# Substitutions in a minibinder against an LppA-like lipoprotein

The starting design is a helical minibinder of 76 residues, modelled with its second and fourth helices against the strands and neighboring loops of an LppA-like lipoprotein from an unclassified Microbacterium. All structures and binding effects here are computed predictions, not experimental findings.

The target, possibly one domain of the protein: MSSVAVLALTGFTMMGCAVAERPTLEQAKTETEAVMQLIADEVPDGVVKVVTPDPTYLACGDDTYYATLRWGVTPGPEFDGEAFVDALPGRLGKDFVVAETVDIKSPAVALDHASGALLDVKVLEVDGGIVVDLLGLTPCGVGQPPTE

The starting binder: MLLEVLKELAEGVISGDDEKRRRGAANYLLYAGDMKASIVKKYLKIAVKELNLEEDYDKILDVFKKLRKVAGDDDN

Here is the predicted structure of the unmutated complex.
Amino acid sequence: MSSVAVLALTGFTMMGCAVAERPTLEQAKTETEAVMQLIADEVPDGVVKVVTPDPTYLACGDDTYYATLRWGVTPGPEFDGEAFVDALPGRLGKDFVVAETVDIKSPAVALDHASGALLDVKVLEVDGGIVVDLLGLTPCGVGQPPTE
Amino acid sequence: MLLEVLKELAEGVISGDDEKRRRGAANYLLYAGDMKASIVKKYLKIAVKELNLEEDYDKILDVFKKLRKVAGDDDN
Repeated sequence: MSSVAVLALTGFTMMGCAVAERPTLEQAKTETEAVMQLIADEVPDGVVKVVTPDPTYLACGDDTYYATLRWGVTPGPEFDGEAFVDALPGRLGKDFVVAETVDIKSPAVALDHASGALLDVKVLEVDGGIVVDLLGLTPCGVGQPPTE
Repeated sequence: MLLEVLKELAEGVISGDDEKRRRGAANYLLYAGDMKASIVKKYLKIAVKELNLEEDYDKILDVFKKLRKVAGDDDN
């Protein structure tokens, strides 16, 4: 057992991972979009469509919110969704961890990112084509959501 | 199981724990985000009743409605 595992048990986080200043809503959104792009980059010949250009915000604690972001990534030909989802965690860097989640019929994986973002990746058939449905929930951020 | 997912969502909403709140939302969106809103709402009422959270129903429902916007369905 490495000493890294011992450090992970003693505080839920390492000393360098102690709670930093909370991000603004804009910073959290931008960072989560960058994380989502890392996943989208793994889709062969993937073309990203932003499904929610105006994100939905939900309350966290006092005066903090998280955003929900949804992209559709259209893969190139001969895409195997089950194989993609199974391989995805191994292709992503150490900042992604597979999260325990619910079983669904579509190929899917839930991921936690070190930034605090939560990612759902699901492969769907839409109008006879395949789409990688990519959902990001940002960390809680400081600020007031825009009025819709 | 839809009912179990919705119980977790409801518990997350009332918990005061930001991680639990977001986890419940993420799991709901993964499992049931593409289900018909009227069906999911019916099961949400059952979940809330089974958890004895009826006094918090409006708060839980507000979160559900916001999450349905991400799914592309904002029915009551």

Along helix 2, the binder's D18 and R21 sit by the target's C60, and the binder's R22 hydrogen-bonds to the target's backbone at G116 and T138. Farther along, A26, L29, L30 and Y31 cover a stretch of target that includes L137, L135 and I104. From helix 4, K66 and L67 meet the target's L58, while V70 reaches its T68 and R70.

Each variant is compared with the parent sequence, the best design so far, which changes only when a variant ranks higher.

## D18G, A25Q and D34K

What happens when D18G, A25Q and D34K are made together? The variant ranks lower. Glycine gives up most of the aspartate's contact with the target's C60 and C140, and K34 puts a positive charge near the target's R70. Either could outweigh the new hydrogen bond from Q25 to the target's Y66.

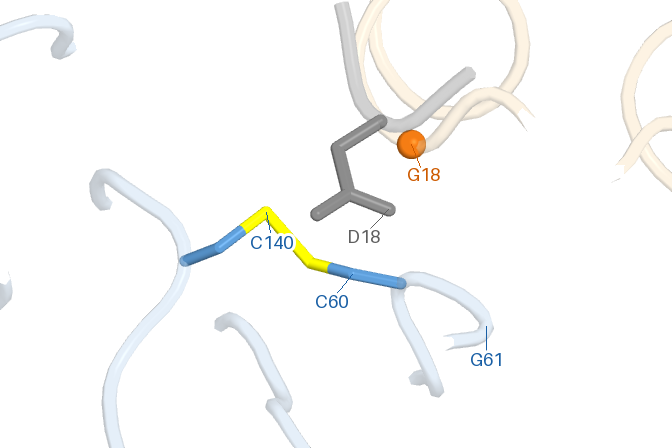
D18G beside the target's C60, G61 and C140, with the old side chain gray, the new one orange and target residues blue. Each close-up shows one of several predicted models, with close polar atoms joined by dashes; a bond that most other predictions lack is treated as absent in the text.

## Y31R

How does Y31R, an aromatic ring exchanged for a positive charge, compare? It is predicted to be harmless. Tyrosine lies against the target's V102 and I104, whereas arginine forms a salt bridge with its E100. The binder's N27 also loses its hydrogen bond to the target's T101, so gains and losses may cancel.

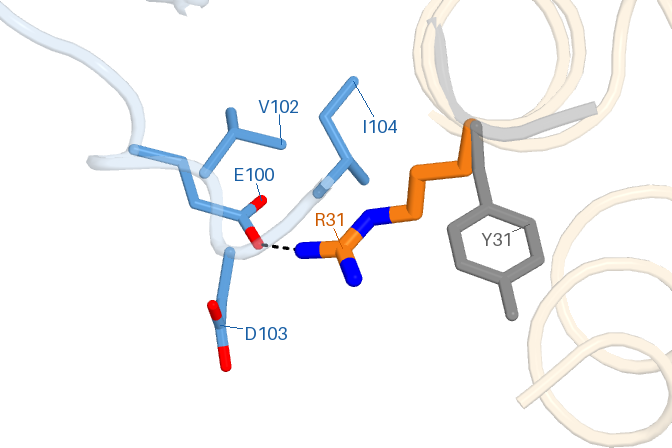
Y31R with the target's E100, V102 and I104.

## K66Y

And K66Y, in helix 4? This variant comes out behind in the prediction. Tyrosine keeps lysine's contacts with the target's T56 and L58 and adds backbone hydrogen bonds at its T56 and T68. However, the binder's L67 loses the target's L58, and V70 loses T56. The ring may make its own contacts at its neighbors' expense.

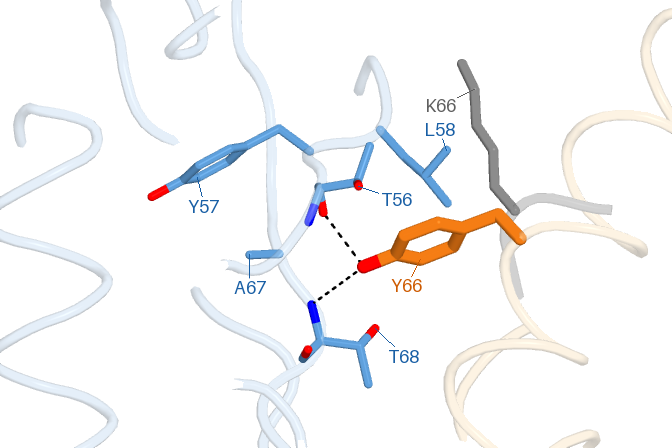
K66Y with the target's T56, L58 and T68.

## R22L, A26G and Y31F

Where do R22L, A26G and Y31F leave the design? It is predicted to bind more weakly. Leucine still meets the target's Y66 but cannot supply arginine's hydrogen bonds to G116 and T138. Glycine, a poor helix former, only grazes the target's L137. Since F31 preserves the tyrosine's contacts, the other two substitutions are the likelier causes.

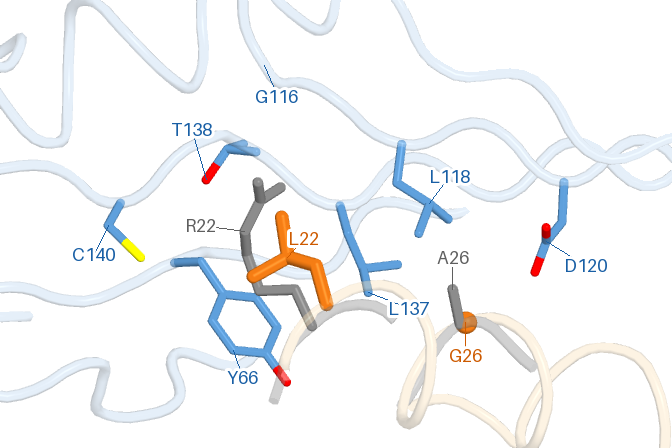
R22L and A26G near the target's Y66, G116, L137 and T138.

## K69T

What does the shorter, uncharged side chain of K69T do? The ranking stays about level. Lysine only brushes the target's T56 and E148, and threonine forms a hydrogen bond with T56. At the rim of an interface, such a bond may be worth little more than one to water.

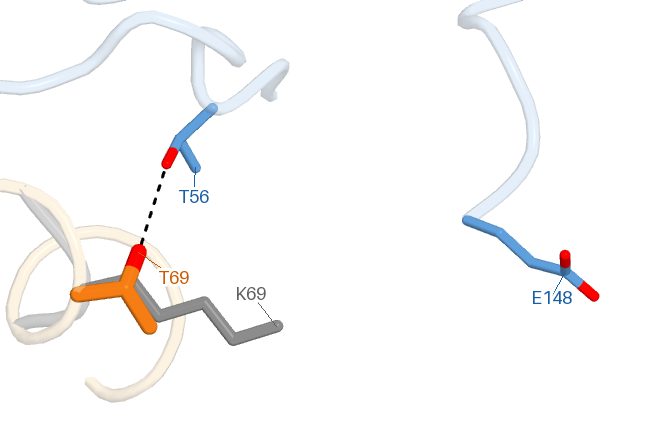
K69T beside the target's T56 and E148.

## A26D, N27H and L29K

How does helix 2 respond to A26D, N27H and L29K? The variant ranks far lower, and the model cannot place it on the target with confidence. In the parent sequence, A26 and L29 rest on the target's L137 and L135, and N27 hydrogen-bonds to its T101. Burying charges against leucines is a plausible cause, though no new contacts can be trusted and no substitution is tested alone.

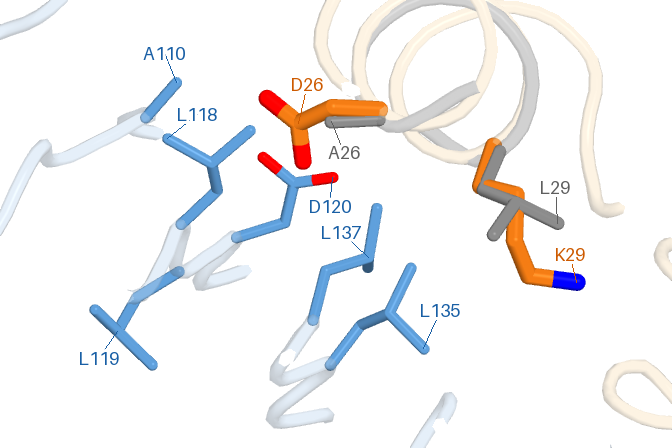
A26D and L29K near the target's L118, D120, L135 and L137.

## L30F

What comes of enlarging a hydrophobic side chain with L30F? The prediction hardly moves. Phenylalanine retains leucine's contacts with the target's T101, I104, D120 and K122, and extends to its A108, V109 and A110. There appears to be room for a ring, but no clear reward for it.

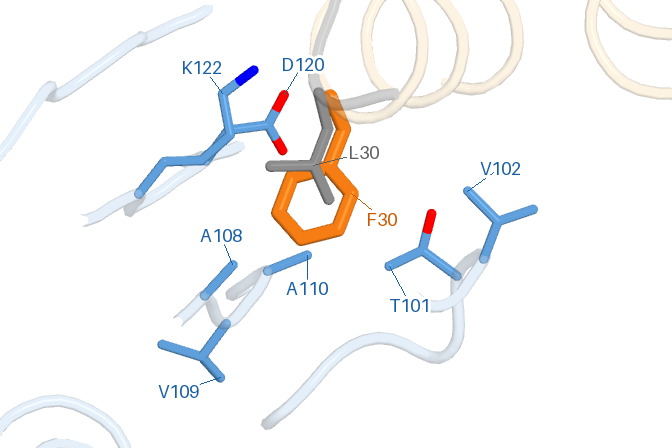
L30F among the target's T101, A108, A110, D120 and K122.

## L67D

How does L67D, with a negative charge in helix 4, fare? It is predicted to be harmful. Leucine lies against the target's L58, while aspartate scarcely reaches L58 or Y66. A carboxylate beside this nonpolar surface probably gives up water without finding a partner. A new salt bridge from the binder's D34 to the target's K122 does not make up the difference.

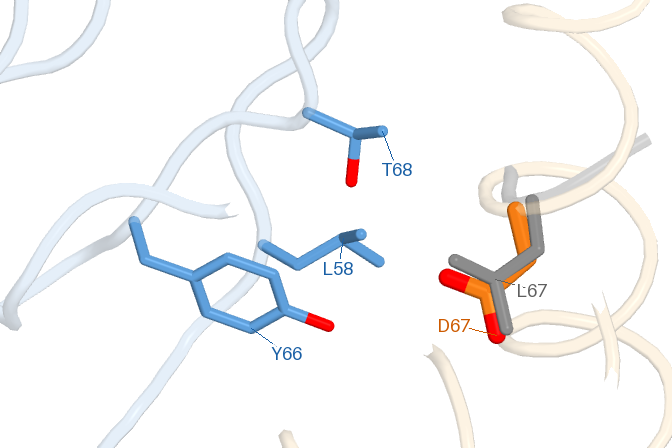
L67D with the target's L58, Y66 and T68.

## K69V

What about the nonpolar substitution K69V? It ranks alongside the parent sequence. Valine, like lysine, makes only glancing contact with the target's T56. Charged, polar and nonpolar residues have now performed alike here, suggesting that position 69 contributes little.

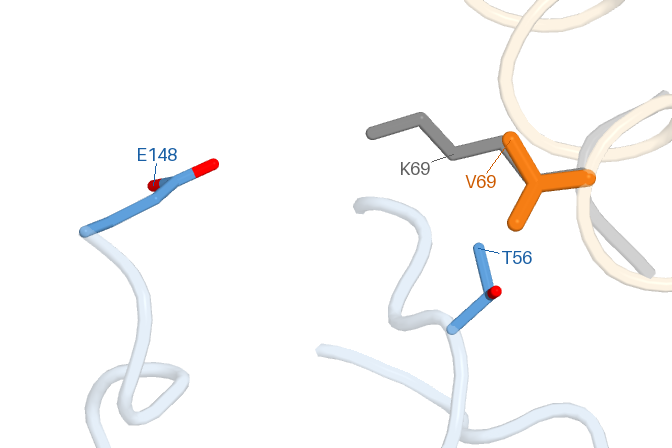
K69V near the target's T56 and E148.

## D18V

What is the effect of removing a charge with D18V? The substitution is predicted to be harmless. Valine stays against the target's C60 but lets go of C140, and the binder's R21 and R22 pick up hydrogen bonds to the target's backbone. Aspartate's charge thus seems dispensable.

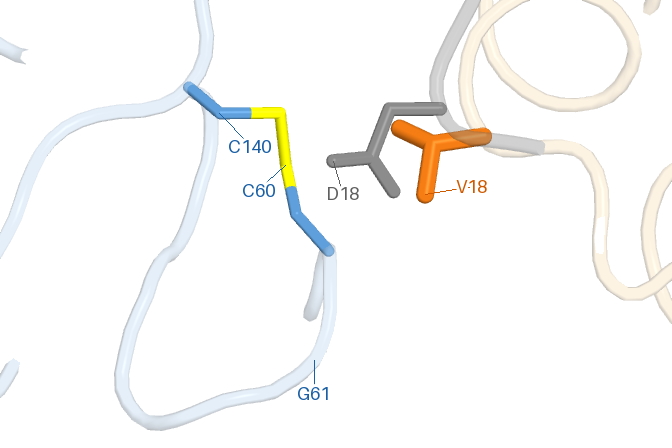
D18V beside the target's C60, G61 and C140.

## R22K, L30E and A71Q

How do R22K, L30E and A71Q work out together? They come out behind in the prediction. Lysine preserves arginine's hydrogen bonds to the target's G116 and T138, and the backbone of Q71 bonds to the target's R70. E30, however, brings a negative charge close to the target's D120, where leucine fitted before. That repulsion is the most evident suspect, though it is not isolated.

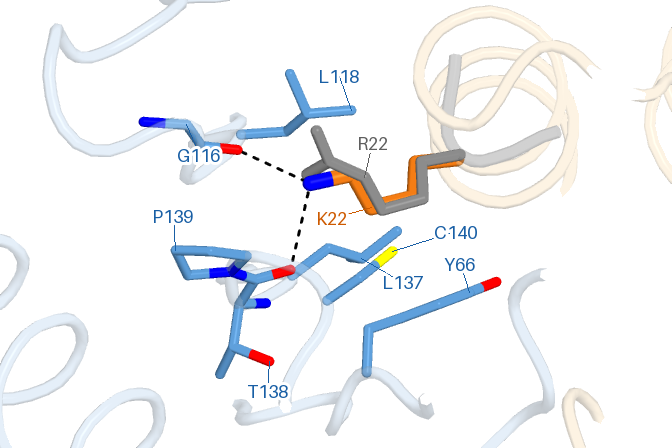
R22K with the target's Y66, G116, L118 and T138.

## K7R, D18E and R21I

What follows from K7R, D18E and R21I? The variant ranks higher and becomes the parent sequence, with all three carried forward. Glutamate, longer than aspartate, keeps the contacts with the target's C60 and C140 and reaches a salt bridge with the target's R22. I21 stays against C60 without arginine's hydrogen bond, and position 7 has no steady target contact before or after. The salt bridge is an attractive explanation, but the credit belongs to the set.

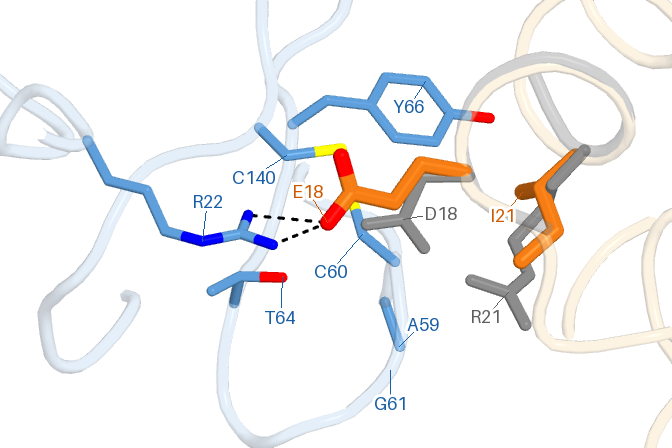
D18E and R21I with the target's R22, C60 and C140.

## N52G

Does N52G, in a binder loop, change anything? The ranking is much the same. Neither asparagine nor glycine makes lasting contact with the target. The binder's E18 slips off the target's C60 at no apparent cost.

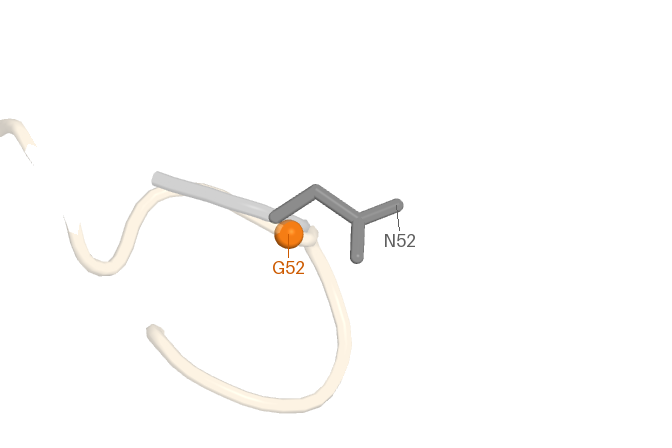
N52G, with no target residue close enough to be drawn.

## I21L, A25N and L67S

Where does the combination I21L, A25N and L67S land? It comes out about even. L21 adds contact with the target's Y66, and N25 hydrogen-bonds to that tyrosine and meets the target's L137. Serine largely gives up leucine's contact with the target's L58. The gains may offset that loss, or a small neutral residue may simply be tolerable at position 67.

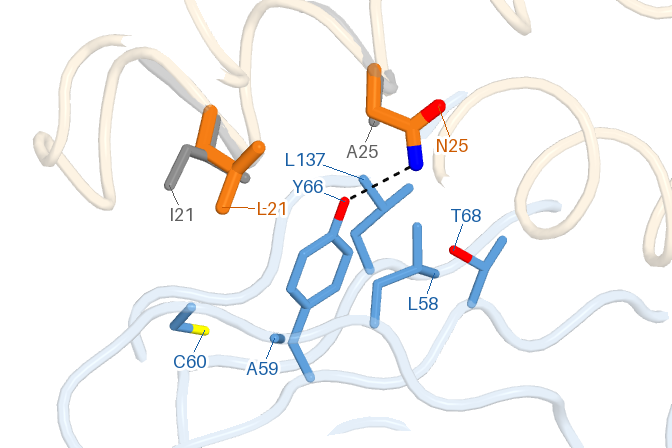
I21L and A25N near the target's C60, Y66 and L137.

## L67F

How does an aromatic ring fare in L67F? The variant ranks far lower. Phenylalanine still meets the target's L58, so the local contacts do not explain the drop. Over in helix 2, E18 loses the target's R22 and C140, and I21 loses C60. The bulkier side chain may shift how the whole binder sits.

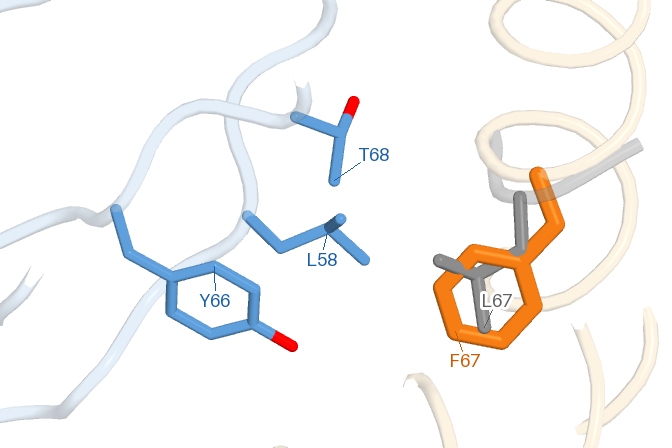
L67F with the target's L58, Y66 and T68.

## E18M, R22M and V70Y

What do E18M, R22M and V70Y do as a group? The design is predicted to bind more weakly. Both methionines touch the target's Y66, but M18 forfeits the salt bridge and M22 the hydrogen bonds to the target's G116 and T138. The binder's Y70 keeps contact with the target's R70 while losing T56 and T68. Any of these losses could contribute.

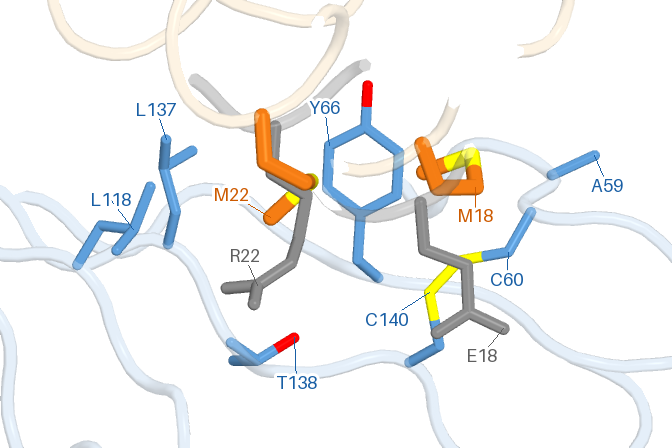
R22M and E18M near the target's C60, Y66, L137 and T138.

## A71Y

What happens when A71Y enlarges a side chain in helix 4? It is predicted to be helpful, and joins the parent sequence. Alanine offers only a backbone hydrogen bond to the target's R70. Tyrosine lies against the target's R70 and L135 and hydrogen-bonds to its D133. A ring tipped with a hydroxyl seems well matched to this mixed surface, and here the gain belongs to a single substitution.

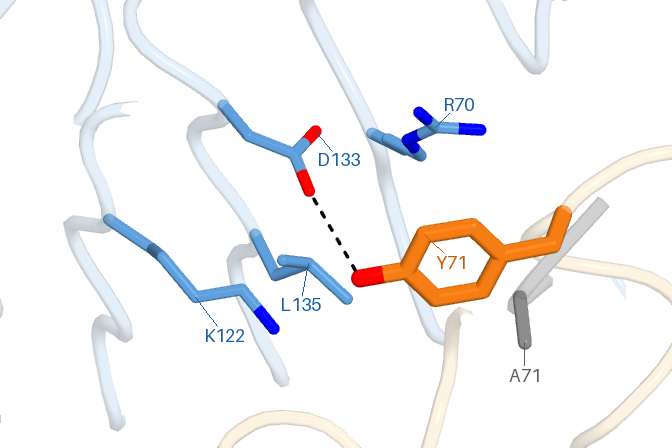
A71Y with the target's R70, D133 and L135.

## Y43R

How does Y43R, in helix 3, compare? The prediction is essentially unchanged. Neither tyrosine nor arginine contacts the target steadily, which probably explains the indifference, and Y43 stays.

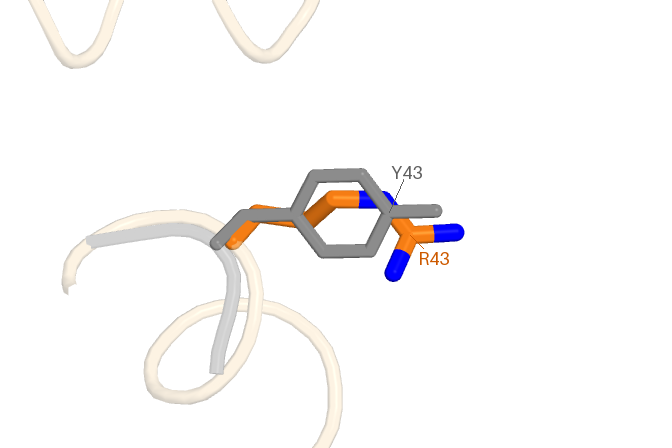
Y43R, with no target residue near enough to be drawn.

## The resulting design

The best design overall carries K7R, D18E, R21I and A71Y. It ranks higher than the start, and its interface is predicted with confidence.

Its sequence: MLLEVLRELAEGVISGDEEKIRRGAANYLLYAGDMKASIVKKYLKIAVKELNLEEDYDKILDVFKKLRKVYGDDDN

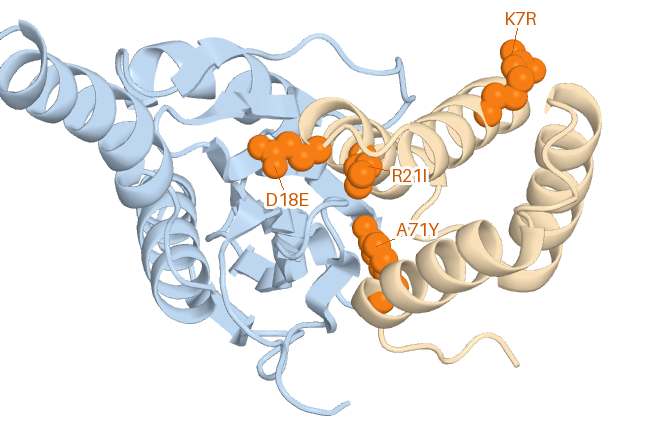
The whole final complex, with the target pale blue, the binder pale orange and side chains that differ from the start as orange spheres.

## What this target wants from a binder

In helix 2, the predictions favor small or nonpolar side chains at positions 26, 29 and 30, over the target's L137, L135 and I104, with leucine or phenylalanine serving at 30. They favor keeping arginine at 22, bonded to the target's backbone at G116 and T138, although it was only ever replaced in combination. Glutamate at 18, paired with the target's R22, and isoleucine at 21, against its C60, belong to a favored set. The binder's R23 and N27 supply polar contacts to the target's D112 and T101.

In helix 4, the predictions favor lysine over tyrosine at 66 and leucine at 67, both beside the target's L58. Valine is retained at 70, and tyrosine at 71 gives the clearest single gain by reaching the target's R70, L135 and D133. Binder positions 31, 43, 52 and 69 tolerate the single substitutions tried.

The predictions argue against aspartate at 67 and especially phenylalanine there. On the evidence of combined substitutions, they also discourage charges facing the target's L135 and L137, a negative charge beside its D120, and a positive charge beside its R70.